Researcher: An exposed isoleucine sits among lysine and arginine side chains on the urease accessory protein UreE from Sporosarcina. That protein is our target.

Its sequence is: MIVEEVLMNVRDLDPSKYESLHKEKVYLESAHLMKRIQRVETDHGREIGIRLKKPRDLEVGDILFMDDKNVILIDVLSDDLIIISPRTMLEMGTIAHQLGNRHLPAQFEDEDMLVQYDYLVEELLQEMGIPFKREERKVAKAFRHIGHSHD

The starting minibinder is: GYSEEQKEFMEEVVENEVEFTLDPMGGKKYLDLSRRERRQLYDKALDGFKNDNYFDSPEAIALFKKFYRRVIRRLQ

Backbone model:
Amino acid sequence: MIVEEVLMNVRDLDPSKYESLHKEKVYLESAHLMKRIQRVETDHGREIGIRLKKPRDLEVGDILFMDDKNVILIDVLSDDLIIISPRTMLEMGTIAHQLGNRHLPAQFEDEDMLVQYDYLVEELLQEMGIPFKREERKVAKAFRHIGHSHD
Amino acid sequence: GYSEEQKEFMEEVVENEVEFTLDPMGGKKYLDLSRRERRQLYDKALDGFKNDNYFDSPEAIALFKKFYRRVIRRLQ
Repeated sequence: MIVEEVLMNVRDLDPSKYESLHKEKVYLESAHLMKRIQRVETDHGREIGIRLKKPRDLEVGDILFMDDKNVILIDVLSDDLIIISPRTMLEMGTIAHQLGNRHLPAQFEDEDMLVQYDYLVEELLQEMGIPFKREERKVAKAFRHIGHSHD
Repeated sequence: GYSEEQKEFMEEVVENEVEFTLDPMGGKKYLDLSRRERRQLYDKALDGFKNDNYFDSPEAIALFKKFYRRVIRRLQ
């Protein structure tokens, strides 16, 4: 099976329709969401060649195939993350600036900053006294570096 | 051999692997990479071309070298 475009994302599908479908999933490492061309295997052992015509990142919930009874969609494996929970805007600004200077990609959820686990980041947060935890978590989008093409 | 359509796809794969490999290098442009980083870029892009896209014949590897040079030239 060759997939040249994403049909839609699960978030754009009627929830009752989605619930009625049999789910077949492609589990990717989060970094591989950035690969528009790759050969992958579903959790049913089906081989799929992804070859997106337009450059874009895949996202969790992207639908590769759908018929009346079945859906094949993208999911991700968990990442080992540091979840940084700064108490003030000054703490957030300080840690975001420091990690940005180290070229570490980050994501933000509510008041938290998420980065992939790095023992040097853990040590820095301990020295700064900024609250954090280490947690395995699925991210919906890849961690992209600042300055990589947004165009 | 490979058809012209297959070669166009192979070059597209090379571009995809180069872009994927460059992202963890802090989004640097090729000209800003050290000699070691340029070697790593080549080796990792070749690995993805061979092992993740199954282009591992001697002919495919020779074409990789040609397409890699084209891709790098376009990214400068």

Modeller: All structures and binding outcomes here are computed predictions, not assay measurements. The starting binder, which cannot be placed on the target with confidence, is the running best until a design outranks it.

Researcher: What comes of glutamine in place of Glu12, tryptophan in place of Val13 and aspartate in place of Asn16, in the binder's first helix?

Modeller: They are predicted to destabilize the complex. Neither design has a reliable pose, so contacts cannot say why. The start remains the running best.

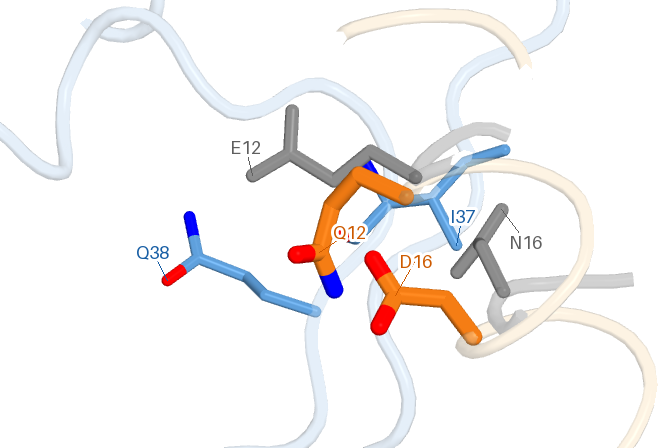
Binder Asp16 and Gln12 (orange) overlay the old Asn16 and Glu12 (gray), near target Ile37 and Gln38 (blue). Throughout, dashed lines are the polar contacts of just the one model drawn; the description keeps to bonds found in a majority of the models.

Researcher: And aspartate in place of both Glu12 and Glu17, with arginine in place of Pro24, along the same helix?

Modeller: These are predicted to stabilize the complex greatly, and all carry forward. A defined pose appears: binder Asp12 rests against target Ile37 and forms a salt bridge with Arg51, while binder Asp17 pairs with target Lys35. Binder Arg24 only grazes the surface. Shorter acids may position their charges better, and removing proline may help the helix, but the credit cannot be divided.

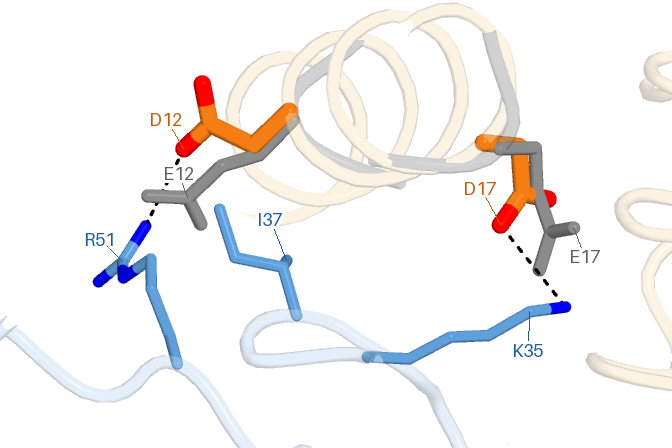
Aspartates in place of Glu12 and Glu17 are overlaid near target Lys35, Ile37 and Arg51.

Researcher: What about serine in place of Asp17?

Modeller: Strong destabilization is predicted, so aspartate stays. The salt bridge to target Lys35 goes, and the pose becomes uncertain. Serine is short and neutral, which suggests that the negative charge matters here.

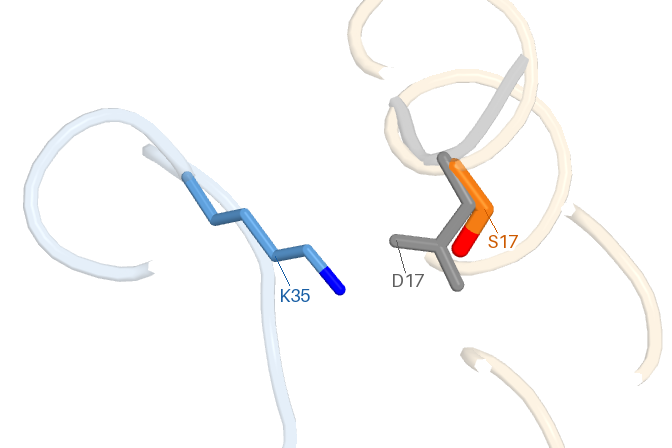
Serine in place of Asp17 is overlaid beside target Lys35.

Researcher: How about alanine in place of Phe9 in the first helix, with glutamate in place of Tyr54 and alanine in place of Phe55 in a loop?

Modeller: That design is predicted to destabilize the complex severely and is dropped. Binder Phe9 lies across target strand residues Ile37, Gln38, Arg39, Gly49 and Arg51. Binder Phe55 leans on target Arg39, which binder Tyr54 merely brushes. The variant has no dependable placement, plausibly because alanines cannot cover what the rings do.

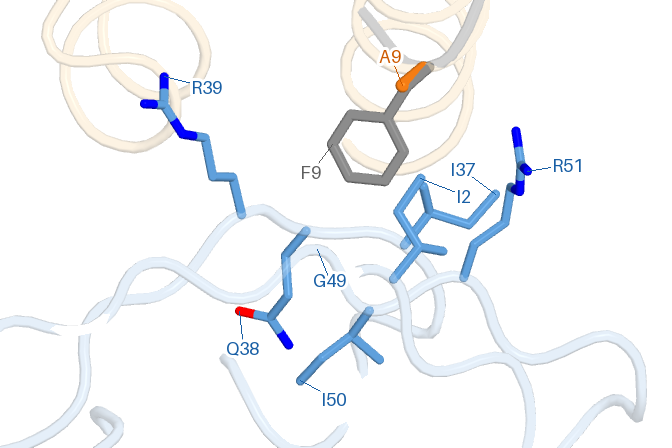
Alanine in place of Phe9 is overlaid near target Ile37, Gly49 and Arg51.

Researcher: And glutamine in place of Glu8, with glutamate in place of both Asn53 and Phe55?

Modeller: The predicted complex is much less stable, so none is kept. Binder Asn53, in the second helix, hydrogen-bonds to the backbone of target Arg39, while binder Glu8 hardly reaches target Arg51. The variant's pose is unresolved. Apparently a nearby arginine does not guarantee that acids can replace hydrogen bonding and ring packing.

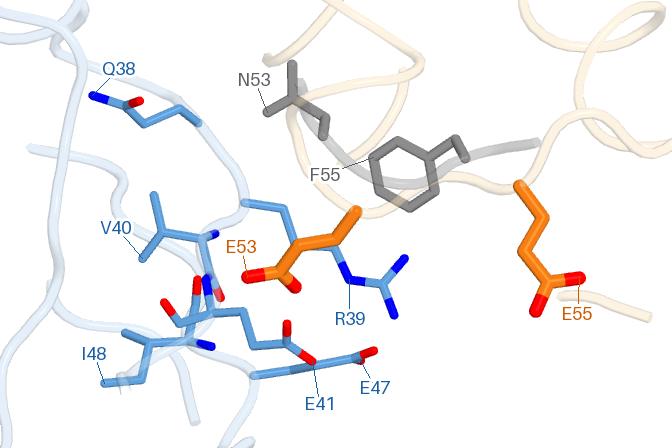
Glutamates in place of Asn53 and Phe55 are overlaid near target Arg39 and Glu41.

Researcher: What of aspartate in place of Phe20, leucine in place of Asp52 and tryptophan in place of Asn53?

Modeller: They are predicted to destabilize the complex sharply and are discarded. Binder Phe20 covers target Ala31, Met34 and Lys35, a patch with nonpolar surface that probably suits aspartate poorly. The edits also remove binder Asp52's salt bridge to target Lys35 and binder Asn53's amide. No clear pose remains, and any of the three could be responsible.

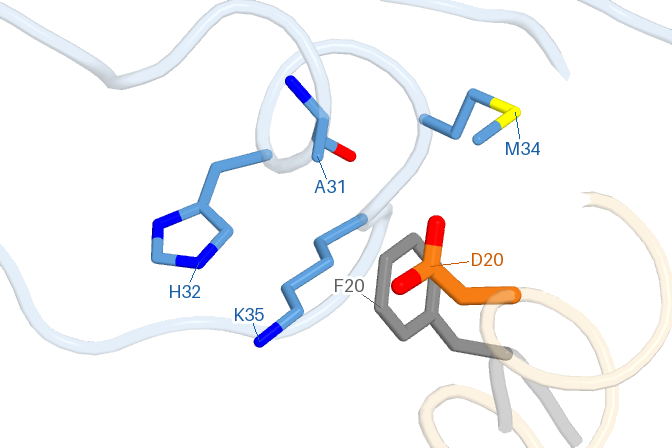
Aspartate in place of Phe20 appears with target Ala31, His32, Met34 and Lys35.

Researcher: What about tyrosine in place of Phe55?

Modeller: It is predicted to stabilize the complex and joins the running best. Either ring lies against target Arg39, so the local contact does not explain the gain. Elsewhere, binder Phe9 reaches target Ile50, and binder Asp23 touches and hydrogen-bonds to target His148, suggesting a better overall fit.

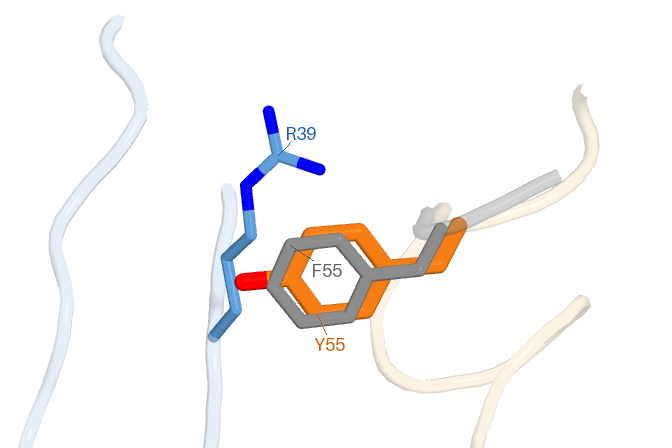
Tyrosine in place of Phe55 appears beside target Arg39.

Researcher: And glycine in place of Tyr55?

Modeller: Destabilization is predicted, so tyrosine stays. Glycine makes no lasting contact with target Arg39, and binder Asn53 loses its hydrogen bond to that residue's backbone. Binder Tyr54 now meets the arginine, seemingly without compensating. A ring at position 55 probably gives arginine a broad face to rest on.

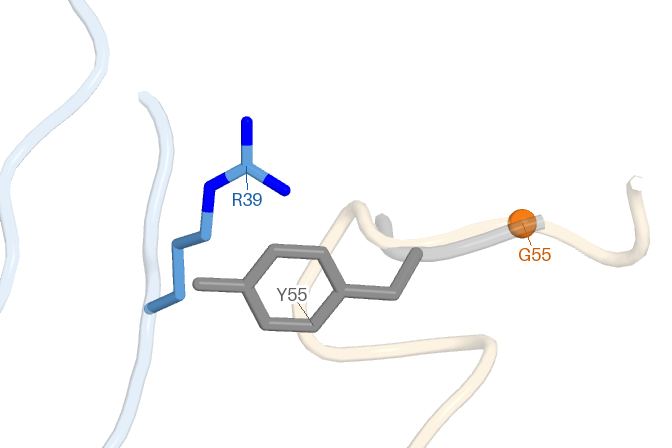
Glycine in place of Tyr55 appears beside target Arg39.

Researcher: How does leucine in place of Phe9 fare?

Modeller: It is predicted to destabilize the complex greatly, and phenylalanine is retained. Where the ring spreads across the target's strands, leucine only skims Ile37, Gly49 and Arg51. Being hydrophobic seems insufficient: glycine has no side chain, so target Gly49 may leave a hollow that a flat ring fills better.

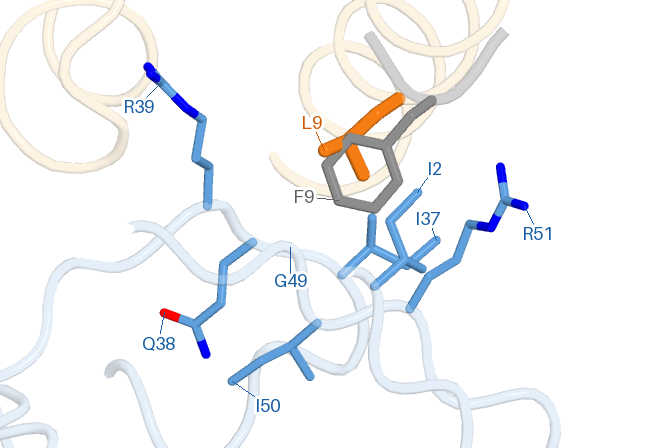
Leucine in place of Phe9 appears with target Ile37, Gly49 and Arg51.

Researcher: What about glutamate in place of both Asp17 and Asp23, with alanine in place of Asp52?

Modeller: Together they are predicted to stabilize the complex, giving a new running best. Binder Glu17 keeps the salt bridge to target Lys35 and adds packing against it. Binder Glu23 still hydrogen-bonds to target His148, and now touches Met34 and makes backbone hydrogen bonds with His145. Binder Ala52 gives up aspartate's bonds to target His32 and Lys35. The glutamates' longer reach may outweigh that loss, though no edit is isolated.

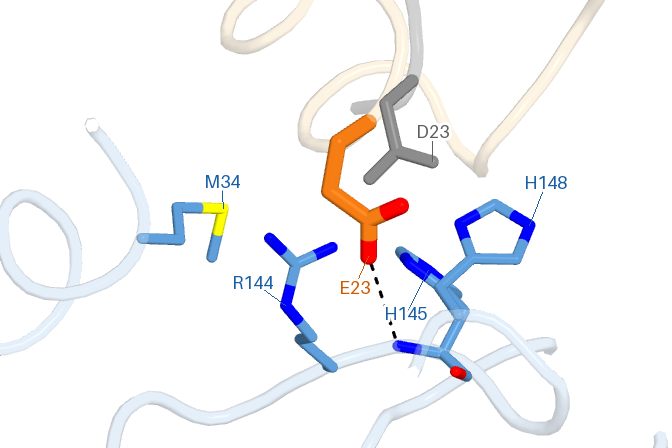
Glutamate in place of Asp23 appears with target Met34, Arg144, His145 and His148.

Researcher: And aspartate in place of Phe9?

Modeller: A large predicted destabilization rules it out. The ring's packing against target Ile37, Gly49, Ile50 and Arg51 gives way to an uncertain pose. As with leucine, the site seems to need the ring's breadth, and burying a charge probably adds a cost.

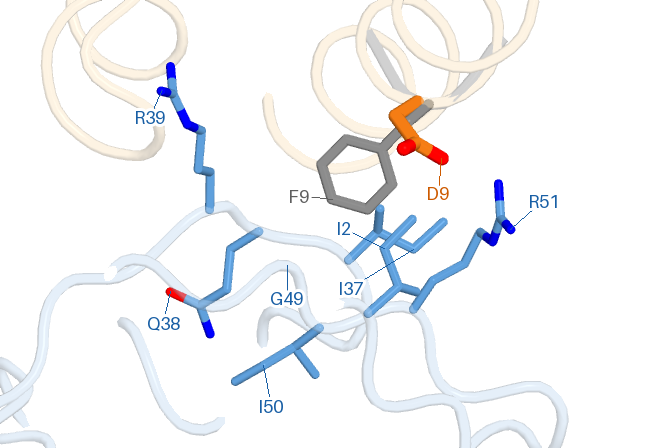
Aspartate in place of Phe9 is overlaid near target Ile37, Ile50 and Arg51.

Researcher: What follows from asparagine in place of Glu23, threonine in place of Arg24 and glutamine in place of Gly27, around the first helix's end?

Modeller: The complex is predicted to be far less stable, so the running best stands. Binder Asn23 keeps the backbone bonds with target His145 but lacks the bond to His148. Binder Thr24 remains peripheral, and binder Gln27 meets target Gly147. Losing the acid's charge and reach, or glycine's flexibility in the loop, could explain it.

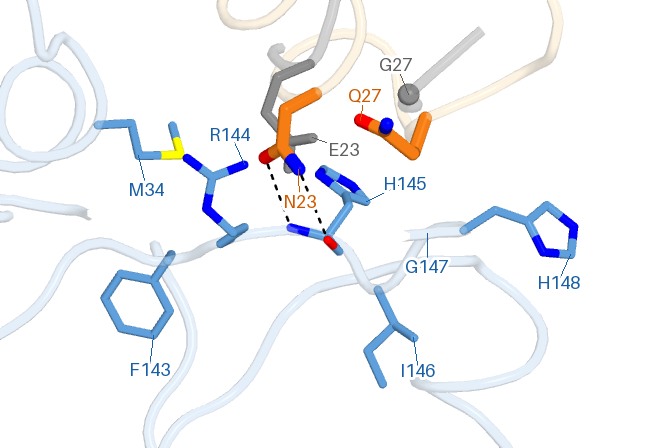
Asparagine in place of Glu23 and glutamine in place of Gly27 appear with target His145, Gly147 and His148.

Researcher: How about aspartate in place of Phe9, leucine in place of Asn16 and glutamine in place of Phe20?

Modeller: These are predicted to destabilize the complex heavily and are set aside. Both rings go, as does binder Asn16's hydrogen bond to the backbone of target Ile37, and no trustworthy pose emerges. Since Asp9 is so damaging alone, this says little about the other edits.

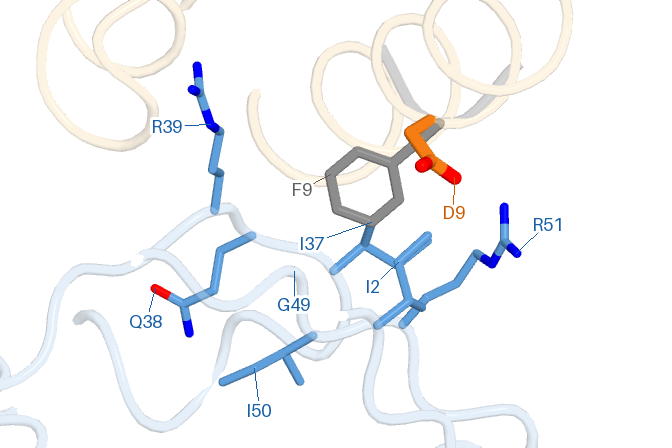
Aspartate in place of Phe9 is overlaid near target Ile37, Gly49 and Arg51.

Researcher: And glutamate in place of both Asn16 and Arg24, with leucine in place of Asn53?

Modeller: Strong destabilization is predicted, and nothing carries forward. Binder Glu16 gains a salt bridge to target Arg36 and bonds to its backbone instead of Ile37's. Binder Leu53 loses the hydrogen bond to target Arg39, and binder Glu24 has no stable partner. The pose shifts, taking binder Phe9 off target Gly49 and Ile50, which may cost more than the new bridge repays.

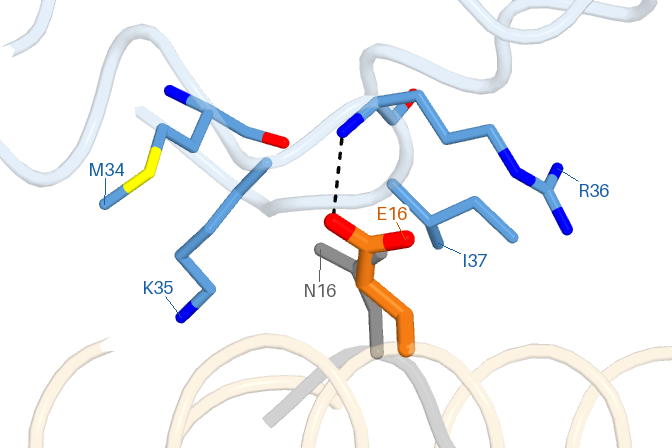
Glutamate in place of Asn16 appears with target Lys35, Arg36 and Ile37.

Researcher: What about asparagine in place of Tyr54?

Modeller: This edit is predicted to stabilize the complex and enters the running best. The binder's backbone here still hydrogen-bonds to target Arg39, while the ring's packing against target Val40 and Glu41 disappears. The ring seems dispensable, but the contacts do not explain the improvement.

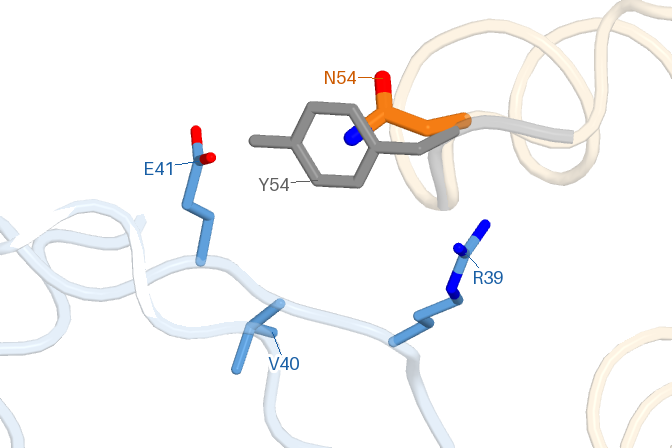
Asparagine in place of Tyr54 appears with target Arg39, Val40 and Glu41.

Researcher: What of alanine in place of Val13, glutamate in place of Phe20 and aspartate in place of Asn53?

Modeller: They are predicted to destabilize the complex greatly and are dropped. The binder has no settled placement. Acids probably substitute poorly for binder Phe20's packing on the target helix and binder Asn53's bonding to target Arg39, since aspartate's side chain lacks asparagine's hydrogen-bond donor. Their separate effects are unknown.

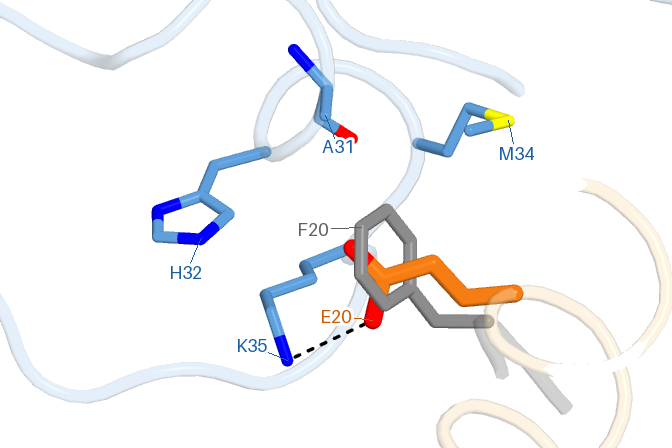
Glutamate in place of Phe20 appears with target Ala31, His32, Met34 and Lys35.

Researcher: And leucine in place of Val13?

Modeller: The prediction is a large destabilization, so valine stays. Valine lightly touches target Ile37 and Gln38, whereas leucine presses on Ile37 and the pose moves. Binder Phe9 leaves target Gly49 and Ile50, and binder Asp12 switches its salt bridge from target Arg51 to Arg36. The extra bulk may lever the helix out of position.

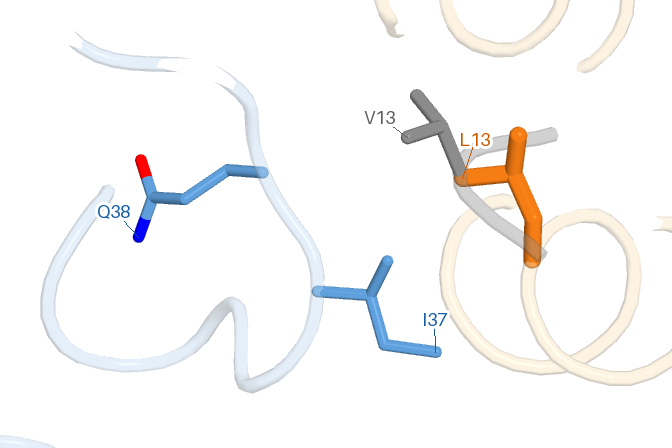
Leucine in place of Val13 appears beside target Ile37 and Gln38.

Researcher: How about asparagine in place of Glu23, threonine in place of Lys29 and glutamate in place of Ala52?

Modeller: That design is predicted to destabilize the complex and is not kept. In the running best, binder Glu23 forms a salt bridge with target Arg144 and hydrogen-bonds to His145; asparagine only brushes them. Binder Glu52 touches target His32 but approaches target Glu29, probably causing repulsion. Binder position 29 makes no persistent contact either way.

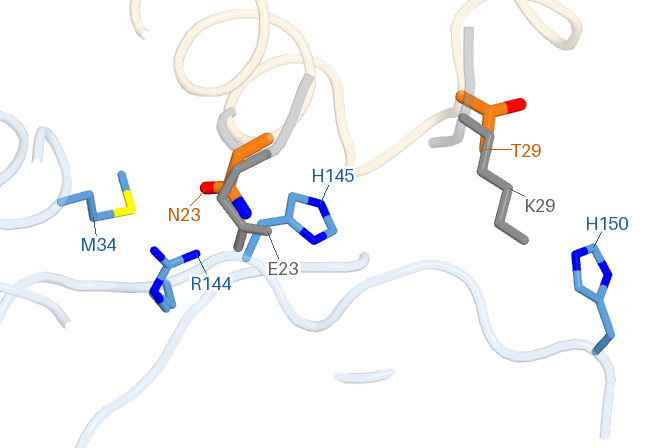
Asparagine in place of Glu23 and threonine in place of Lys29 appear with target Met34, Arg144 and His145.

Researcher: Which design is best overall?

Modeller: The one carrying Asp12, Glu23, Arg24, Ala52, Asn54 and Tyr55, with Glu17 restored. Its predicted complex is far more stable than the start's, with a confidently modelled interface.

Its sequence is: GYSEEQKEFMEDVVENEVEFTLERMGGKKYLDLSRRERRQLYDKALDGFKNANNYDSPEAIALFKKFYRRVIRRLQ

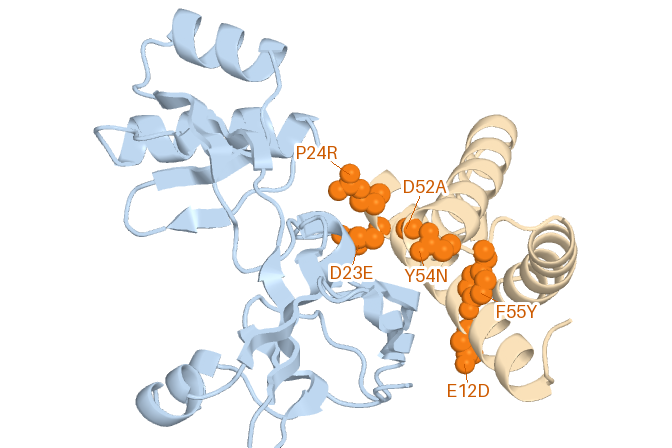
The whole complex shows the target in pale blue, the binder in pale orange and side chains differing from the start as orange spheres.

Researcher: What does this target want from a binder?

Modeller: The predictions favor three binder rings: Phe9 over target Ile37 and Gly49, Phe20 against target Ala31 and Met34, and Tyr55 on target Arg39. Around them they favor acids, with binder Asp12, Glu17 and Glu23 meeting target Arg51, Lys35 and Arg144 respectively. Binder Asn16 and Asn53 supply amides that bond to the target's backbone. Single edits support the choices at binder positions 9, 17 and 55, while the others rest on contacts and combined edits.

They disfavor leucine or aspartate at binder position 9, serine at 17, glycine at 55 and extra bulk at 13. Above all, they argue against adding a contact at the price of pulling binder Phe9 off the target's strands.